# Designing a minibinder for a DUF1883 domain-containing protein

The target is a DUF1883 domain-containing protein.

Target sequence: MSNFIHSREFLSAGDIVIVECDHQCNVRVMDDANFQDYRRGGQHRYYGGFYQRLPARIAIPHDGYWNTTIDLGGGRANIRYNIGYLKNRAA

Starting binder: MRVVLEFTYPVIDENGEEEPGNLSEVWNPDFTLEELKEAIEEAKEELEELGADMDKVRVRIYLED

Computed backbone of the complex, before any changes:
């Protein structure tokens, strides 16, 4: 079983995913299709990557359900983290 | 072993300063040139939707465990 933290949220274009973590980590933001491919080790596309410094701020390109994952590249540690969203409410 | 196609583009933080943003696609090593072309076109469309400055987008390909 893969060790990653996961949150799924409906987001709109221009919303921002904000990830805080007390350890350098991989942060990936993926739509549902790419997340399923990620889970099974297939070809997938994501925003983000490896962050030596947090928080990570990742903009959403279009409306839909988006999946945010945090992992330590196979490492194990007790980490403190937060996955938050800045939702665009401008008219 | 996997191959990563990574697009880097500037993102403006809350202080008005540039930070690197990334859009990546992970492939098995047996990809074709046609698949690469399609991935680049799709990535360009998504980055344009984000409002990225396309003149500052950079692309690299590298190997990942």
């Amino acid at each position: 079983m893969s060790n990653f933290i996961h949150s799924r949220e409906f987001l709109s274009a221009g919303d921002i995913v904000i990830v805080e973590c007390d350890h350098q980590c991989n942060v990936r933001v993926m739509d549902d299709a790419n997340f399923q491919d990620y889970r099974r080790g297939g070809q997938h596309r994501y925003y983000g990557g490896f962050y030596q410094r947090l928080p990570a701020r990742i903009a959403i390109p279009h409306d839909g359900y988006w999946n945010t994952t945090i992992d330590l590249g196979g490492g194990r540690a007790n980490i403190r983290y937060n996955i938050g969203y800045l939702k665009n409410r401008a008219a | 072993m996997r191959v990563v196609l990574e697009f880097t583009y500037p993102v403006i933080d809350e202080n008005g300063e540039e930070e690197p943003g990334n859009l990546s696609e992970v492939w098995n090593p047996d990809f074709t040139l046609e698949e690469l072309k399609e991935a680049i076109e799709e990535a360009k469309e998504e980055l344009e939707e984000l409002g990225a400055d396309m003149d500052k987008v950079r692309v690299r390909i590298y190997l990942e465990d």

All structures and binding effects described here are computed, not measured.

## Candidate 1

What happens on swapping glutamate 35 to glutamine in the binder's helix?

The swap is predicted to be beneficial, and this candidate becomes the parent for further swaps. Glu35 has no lasting contact with the target, whereas Gln35 hydrogen-bonds to target Gln43. An amide can both donate and accept hydrogen bonds, which may suit this partner.

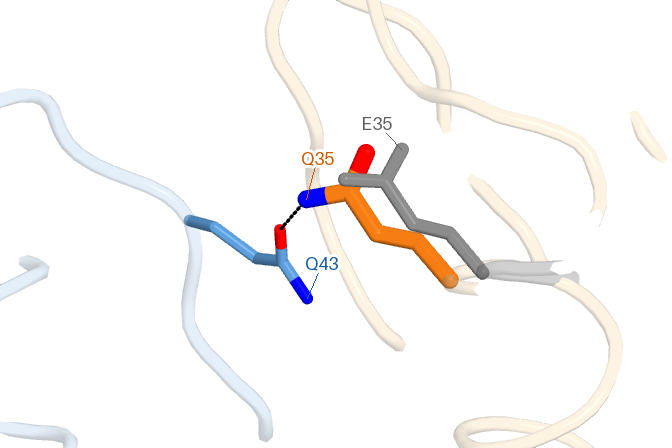
Glutamate 35 to glutamine is shown beside target Gln43, with the old side chain gray, the new one orange and the target blue. These views use one predicted model apiece and draw its polar contacts as dashes; the text counts only contacts that most of the models share.

## Candidate 2

How does tryptophan 27 to phenylalanine, in the binder's second strand, fare?

It is expected to help greatly and is carried forward. Either ring rests against target Gln43, but binder Glu25 now also packs against and hydrogen-bonds to that residue, and binder Glu46 gains a hydrogen bond to target His62. The smaller ring may let the surfaces fit more closely.

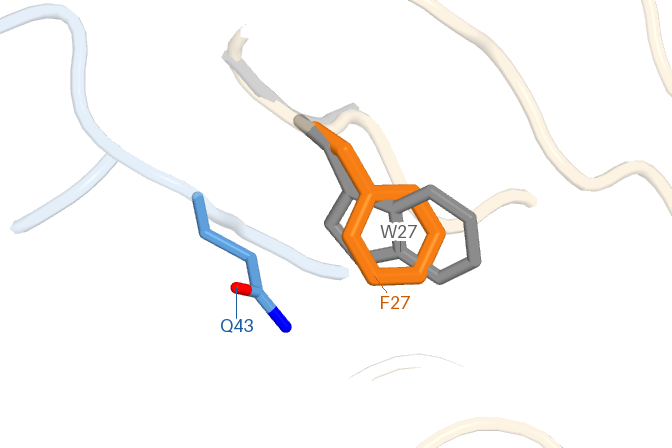
Tryptophan 27 to phenylalanine appears with target Gln43.

## Candidate 3

What follows from glutamate 46 to tyrosine in the binder's helix?

The prediction is strongly deleterious, so the parent stays. Glu46 forms a salt bridge with target Arg45, hydrogen-bonds to target Tyr47 and His62, and touches target Pro61. With tyrosine, the binder cannot be placed reliably, suggesting that a bulky, uncharged ring fits this polar site poorly.

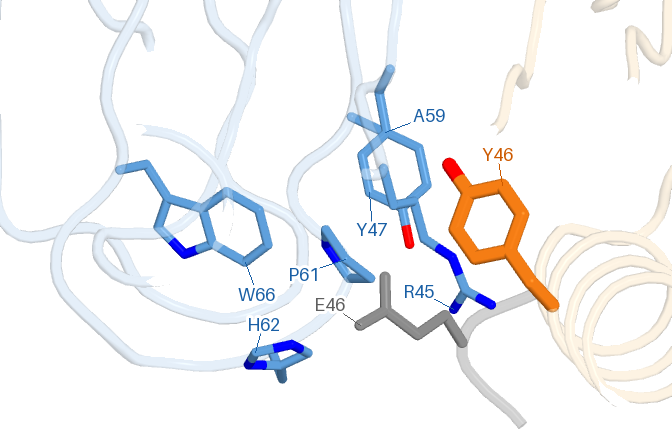
Glutamate 46 to tyrosine is drawn near target Arg45, Tyr47, Pro61 and His62.

## Candidate 4

Does glutamate 42 to arginine, also in the binder's helix, change the outlook?

The swap is predicted to be neutral and is not kept. A salt bridge with target Arg45 gives way to neighbouring positive charges, and binder Glu46 loses its bond to target His62. Such tolerance suggests that this salt bridge contributes little.

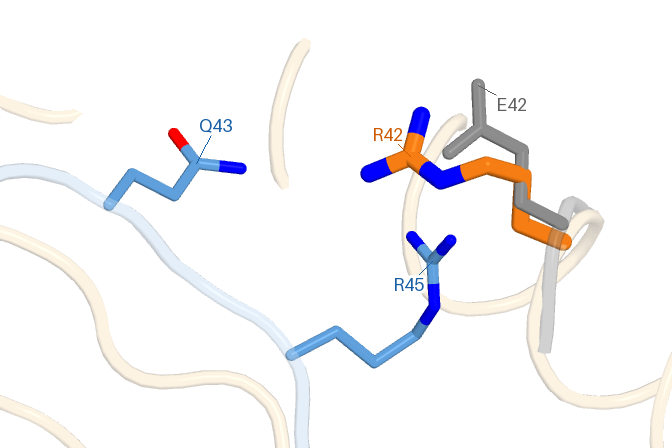
Glutamate 42 to arginine is shown with target Gln43 and Arg45.

## Candidate 5

What does tyrosine 9 to phenylalanine do in the binder's first strand?

It is expected to hurt badly, and the parent stands. Tyr9 only grazes target Tyr47, while Phe9 packs against it. Binder Glu19 and Asn22 gain contacts, but binder Leu50 parts from target Tyr47 and Ile60, and binder Glu46 loses its bond to target His62. These losses along the helix may outweigh the gains.

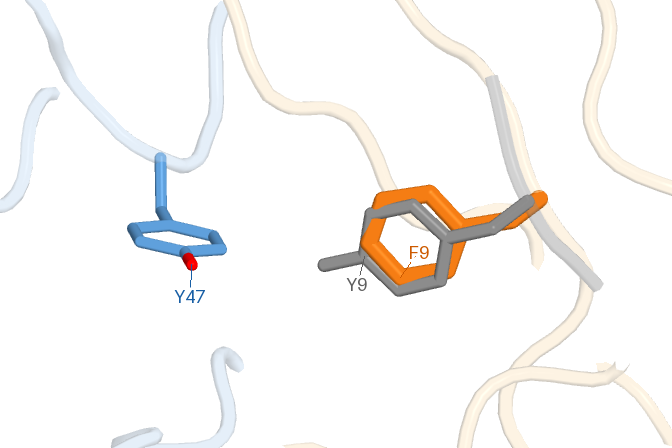
Tyrosine 9 to phenylalanine appears beside target Tyr47.

## Candidate 6

And tyrosine 9 to proline, at the same binder position?

This is predicted to be strongly deleterious and is dropped. Pro9 makes no lasting target contact, and the binder's links to target His62 and Ile60 again disappear. Proline lacks a backbone amide hydrogen and often distorts strands, so the harm may be indirect.

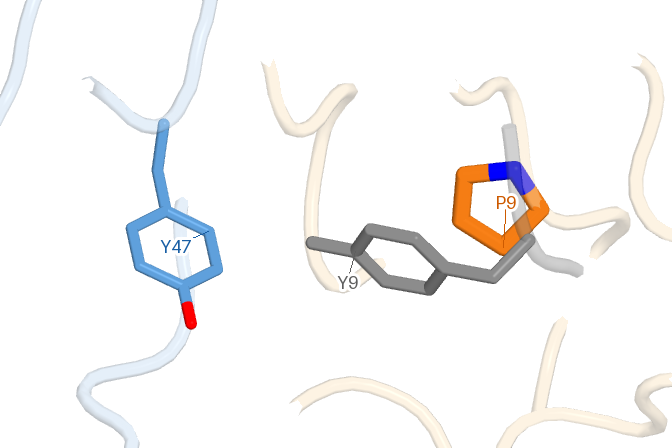
Tyrosine 9 to proline is drawn with target Tyr47.

## Candidate 7

What if the binder's strands take both tyrosine 9 to isoleucine and asparagine 22 to isoleucine?

Together they are expected to hurt greatly, and neither is kept. Ile9 has no steady target partner, while Ile22 retains the backbone hydrogen bond to target Gly48 and adds packing there. Binder Ser24 also bonds to that glycine, but binder Glu25 loses a salt bridge with target Arg45, and binder Leu50 leaves target Tyr47 and Ala59. Position 9 is suspect, though the swaps are not tested separately.

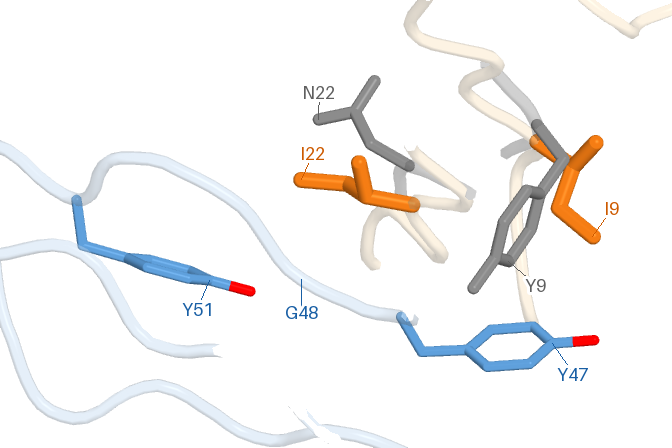
Tyrosine 9 to isoleucine and asparagine 22 to isoleucine appear with target Tyr47, Gly48 and Tyr51.

## Candidate 8

How does the binder respond to asparagine 28 to lysine in a loop, plus glutamate 42 to threonine in the helix?

The pair is predicted to be beneficial, and both enter the parent. Lys28, like Asn28, only brushes target Gly41 and Gly42. Thr42 packs against target Arg45 in place of the salt bridge, plausibly because arginine offers a hydrocarbon stem as well as a charge. Neither swap can be credited alone.

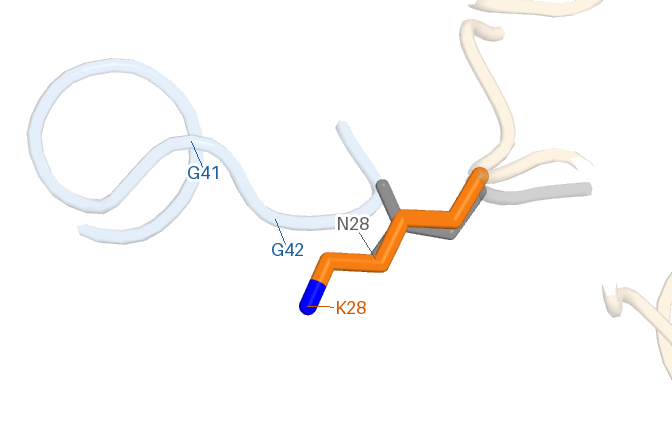
Asparagine 28 to lysine is shown near target Gly41 and Gly42.

## Candidate 9

What comes of glutamate 25 to lysine in the binder's second strand?

A strongly deleterious effect is predicted, so Glu25 stays. The glutamate hydrogen-bonds to target Gln43 and pairs with target Arg45. With lysine, the binder docks differently, and Lys25 meets target Asn82 instead. Repulsion from the arginine may disfavor the original arrangement.

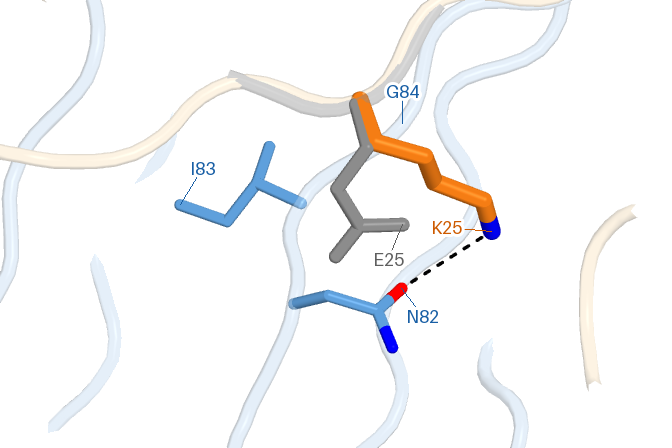
Glutamate 25 to lysine appears near target Asn82, Ile83 and Gly84, with the old binder overlaid on the new pose.

## Candidate 10

What about glutamate 14 to lysine in a binder loop, together with leucine 50 to aspartate in the helix?

The combination is expected to hurt severely and is discarded. Lys14 gives up a salt bridge with target Arg57, although binder Glu19 forms one instead. Leu50 covers target Tyr47, Ala59, Ile60 and Pro61, whereas Asp50 reaches only the proline, and other helix contacts fall away. A charge probably suits this hydrophobic patch poorly, but either swap could contribute.

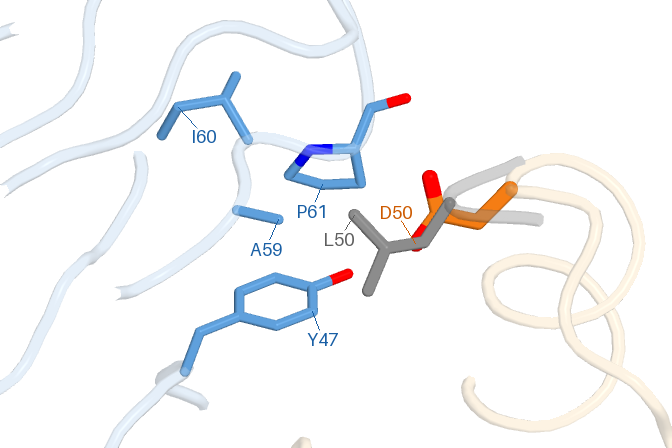
Leucine 50 to aspartate is drawn with target Tyr47, Ala59, Ile60 and Pro61.

## Candidate 11

How does threonine 42 to isoleucine, in the binder's helix, compare with the parent?

It is predicted to be neutral, and Thr42 remains. Both branched side chains lie against target Arg45, so the threonine hydroxyl seems unnecessary.

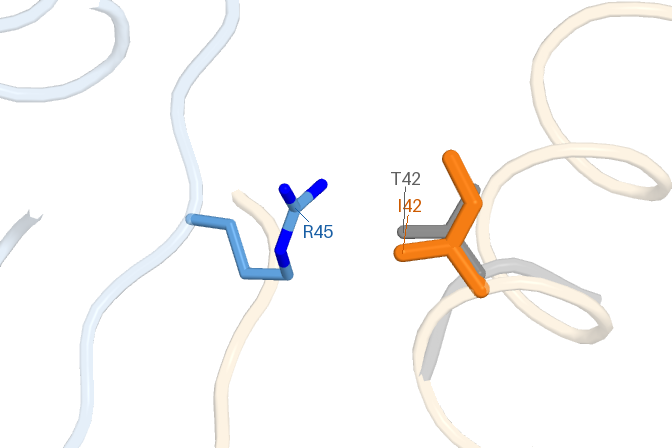
Threonine 42 to isoleucine appears beside target Arg45.

## Candidate 12

Does glutamine 35 to tyrosine, in the binder's helix, make a difference?

It is expected to hurt greatly and is not adopted. Gln35 hydrogen-bonds to target Gln43, which Tyr35 scarcely touches. Glutamate also lacks that bond, supporting the inference that it matters.

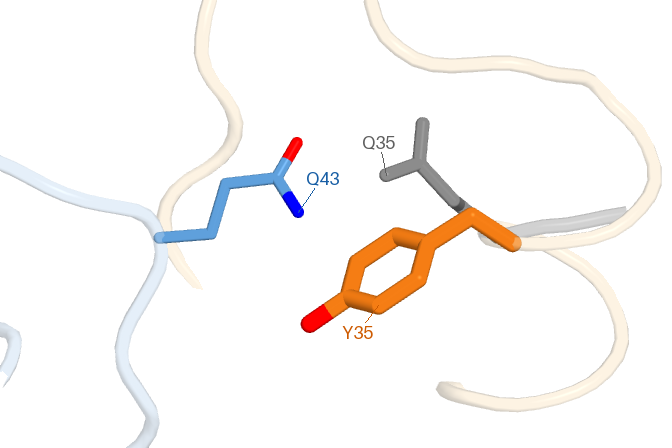
Glutamine 35 to tyrosine is shown with target Gln43.

## Candidate 13

What is the effect of leucine 23 to tyrosine in the binder's second strand?

The swap is predicted to be strongly deleterious, leaving the parent unchanged. Tyr23 keeps leucine's packing against target Arg45 and Tyr47 and adds a hydrogen bond to the arginine, while binder Glu49 reaches target His62. However, binder Glu25 loses its salt bridge to that arginine, perhaps displaced by the larger ring.

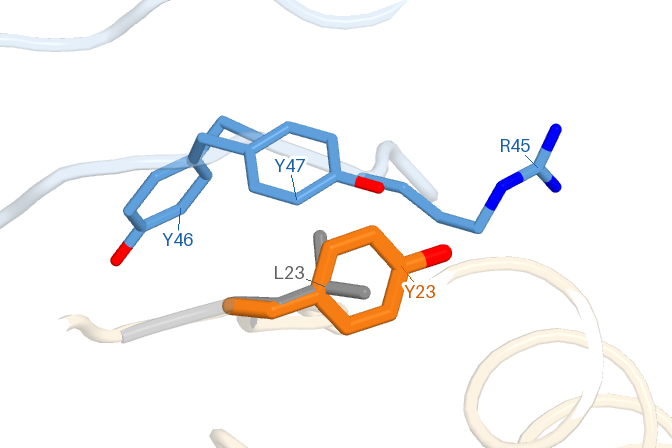
Leucine 23 to tyrosine is drawn with target Arg45, Tyr46 and Tyr47.

## Candidate 14

Where does phenylalanine 27 to leucine, in the same binder strand, lead?

It is expected to hurt, so Phe27 is retained. Leu27 still meets target Gln43, but that residue loses its packing with binder Glu25 and its hydrogen bond with binder Gln35. A single ring may organize this cluster better than either leucine or tryptophan.

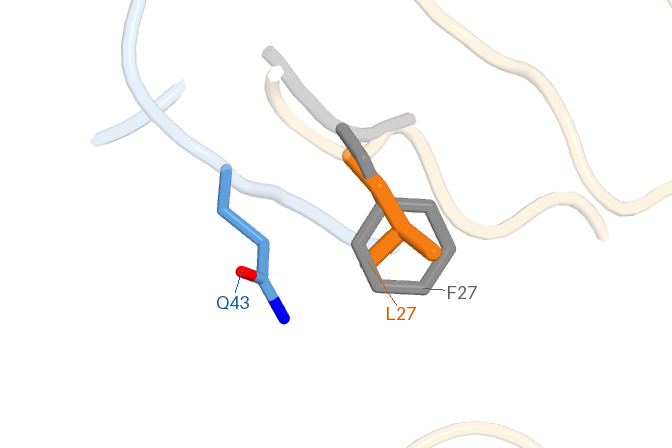
Phenylalanine 27 to leucine appears beside target Gln43.

## Candidate 15

What happens with arginine 2 to proline in the binder's first strand and glutamate 14 to methionine in its loop?

The pair is predicted to be deleterious and is set aside. Pro2 loses a glancing contact with target His44, Met14 cannot form the salt bridge with target Arg57, and binder Thr42 slips off target Arg45. Strand distortion, the missing charge pair or both could be responsible.

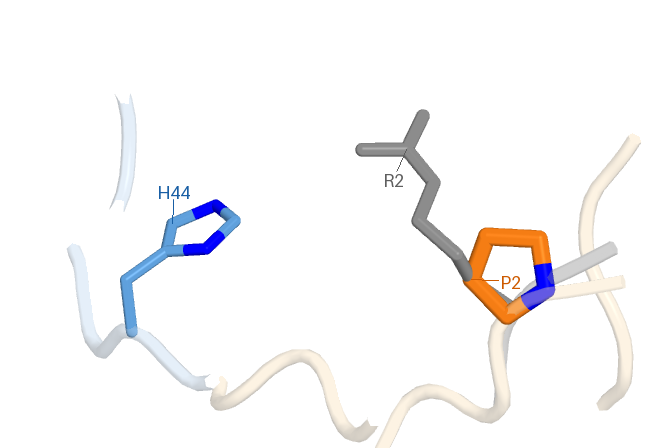
Arginine 2 to proline is shown with target His44.

## Candidate 16

How does glutamate 46 to methionine, in the binder's helix, turn out?

It is expected to hurt badly, and the parent holds. Hydrogen bonds to target Tyr47 and His62 give way to packing against target Arg45 and Tyr47, and binder Thr42 loses its contact with the arginine. Nonpolar contact apparently cannot replace the carboxylate's bonds.

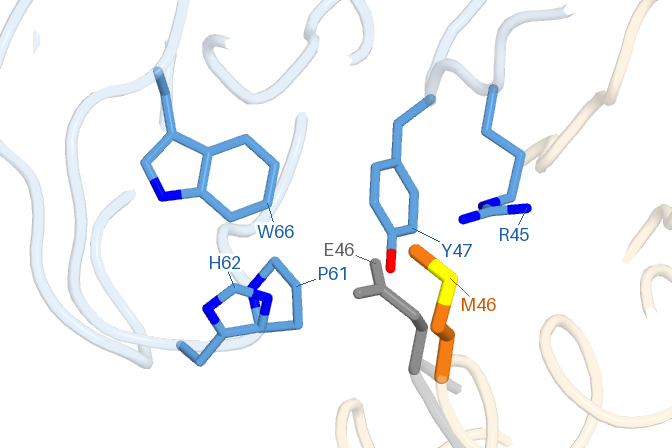
Glutamate 46 to methionine is drawn near target Arg45, Tyr47 and His62.

## What this target wants

The best design is candidate 8, predicted to bind far better than the start. It carries glutamate 35 to glutamine, tryptophan 27 to phenylalanine, asparagine 28 to lysine and glutamate 42 to threonine.

Final binder: MRVVLEFTYPVIDENGEEEPGNLSEVFKPDFTLEQLKEAIETAKEELEELGADMDKVRVRIYLED

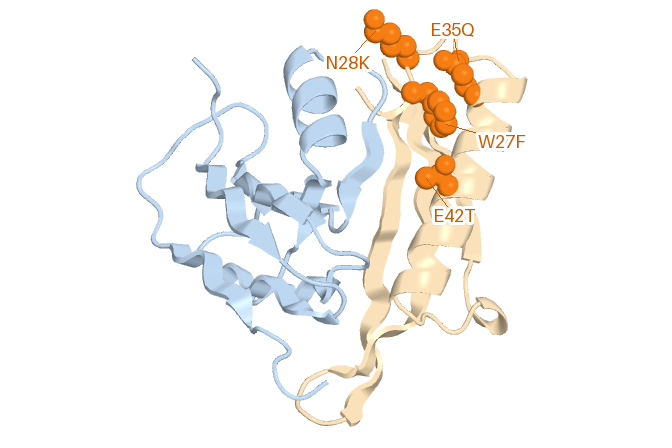
The final complex shows the target in pale blue, the binder in pale orange and the changed side chains as orange spheres.

The predictions favor a binder strand that pairs with the target's backbone, with binder Asn22, Ser24 and Val26 bonding to target Gly48, Tyr46 and His44. Around target Gln43, they favor a compact aromatic ring at binder position 27, an amide at 35 and a carboxylate at 25 that also reaches target Arg45.

Elsewhere on the binder, they favor leucine at 23 against target Arg45 and Tyr47, and glutamate at 46 for hydrogen bonds to target Tyr47 and His62. Paired swaps suggest keeping binder Leu50 on the hydrophobic patch and binder Glu14 near target Arg57. Binder position 42 tolerates varied side chains.

The binder changes to avoid, on these predictions, are a positive charge at 25, bulky tyrosine at 23, 35 or 46, proline in the first strand, and replacing Tyr9 despite its faint contact. New packing is a poor trade when it costs the polar bonds of binder Glu25 or Glu46.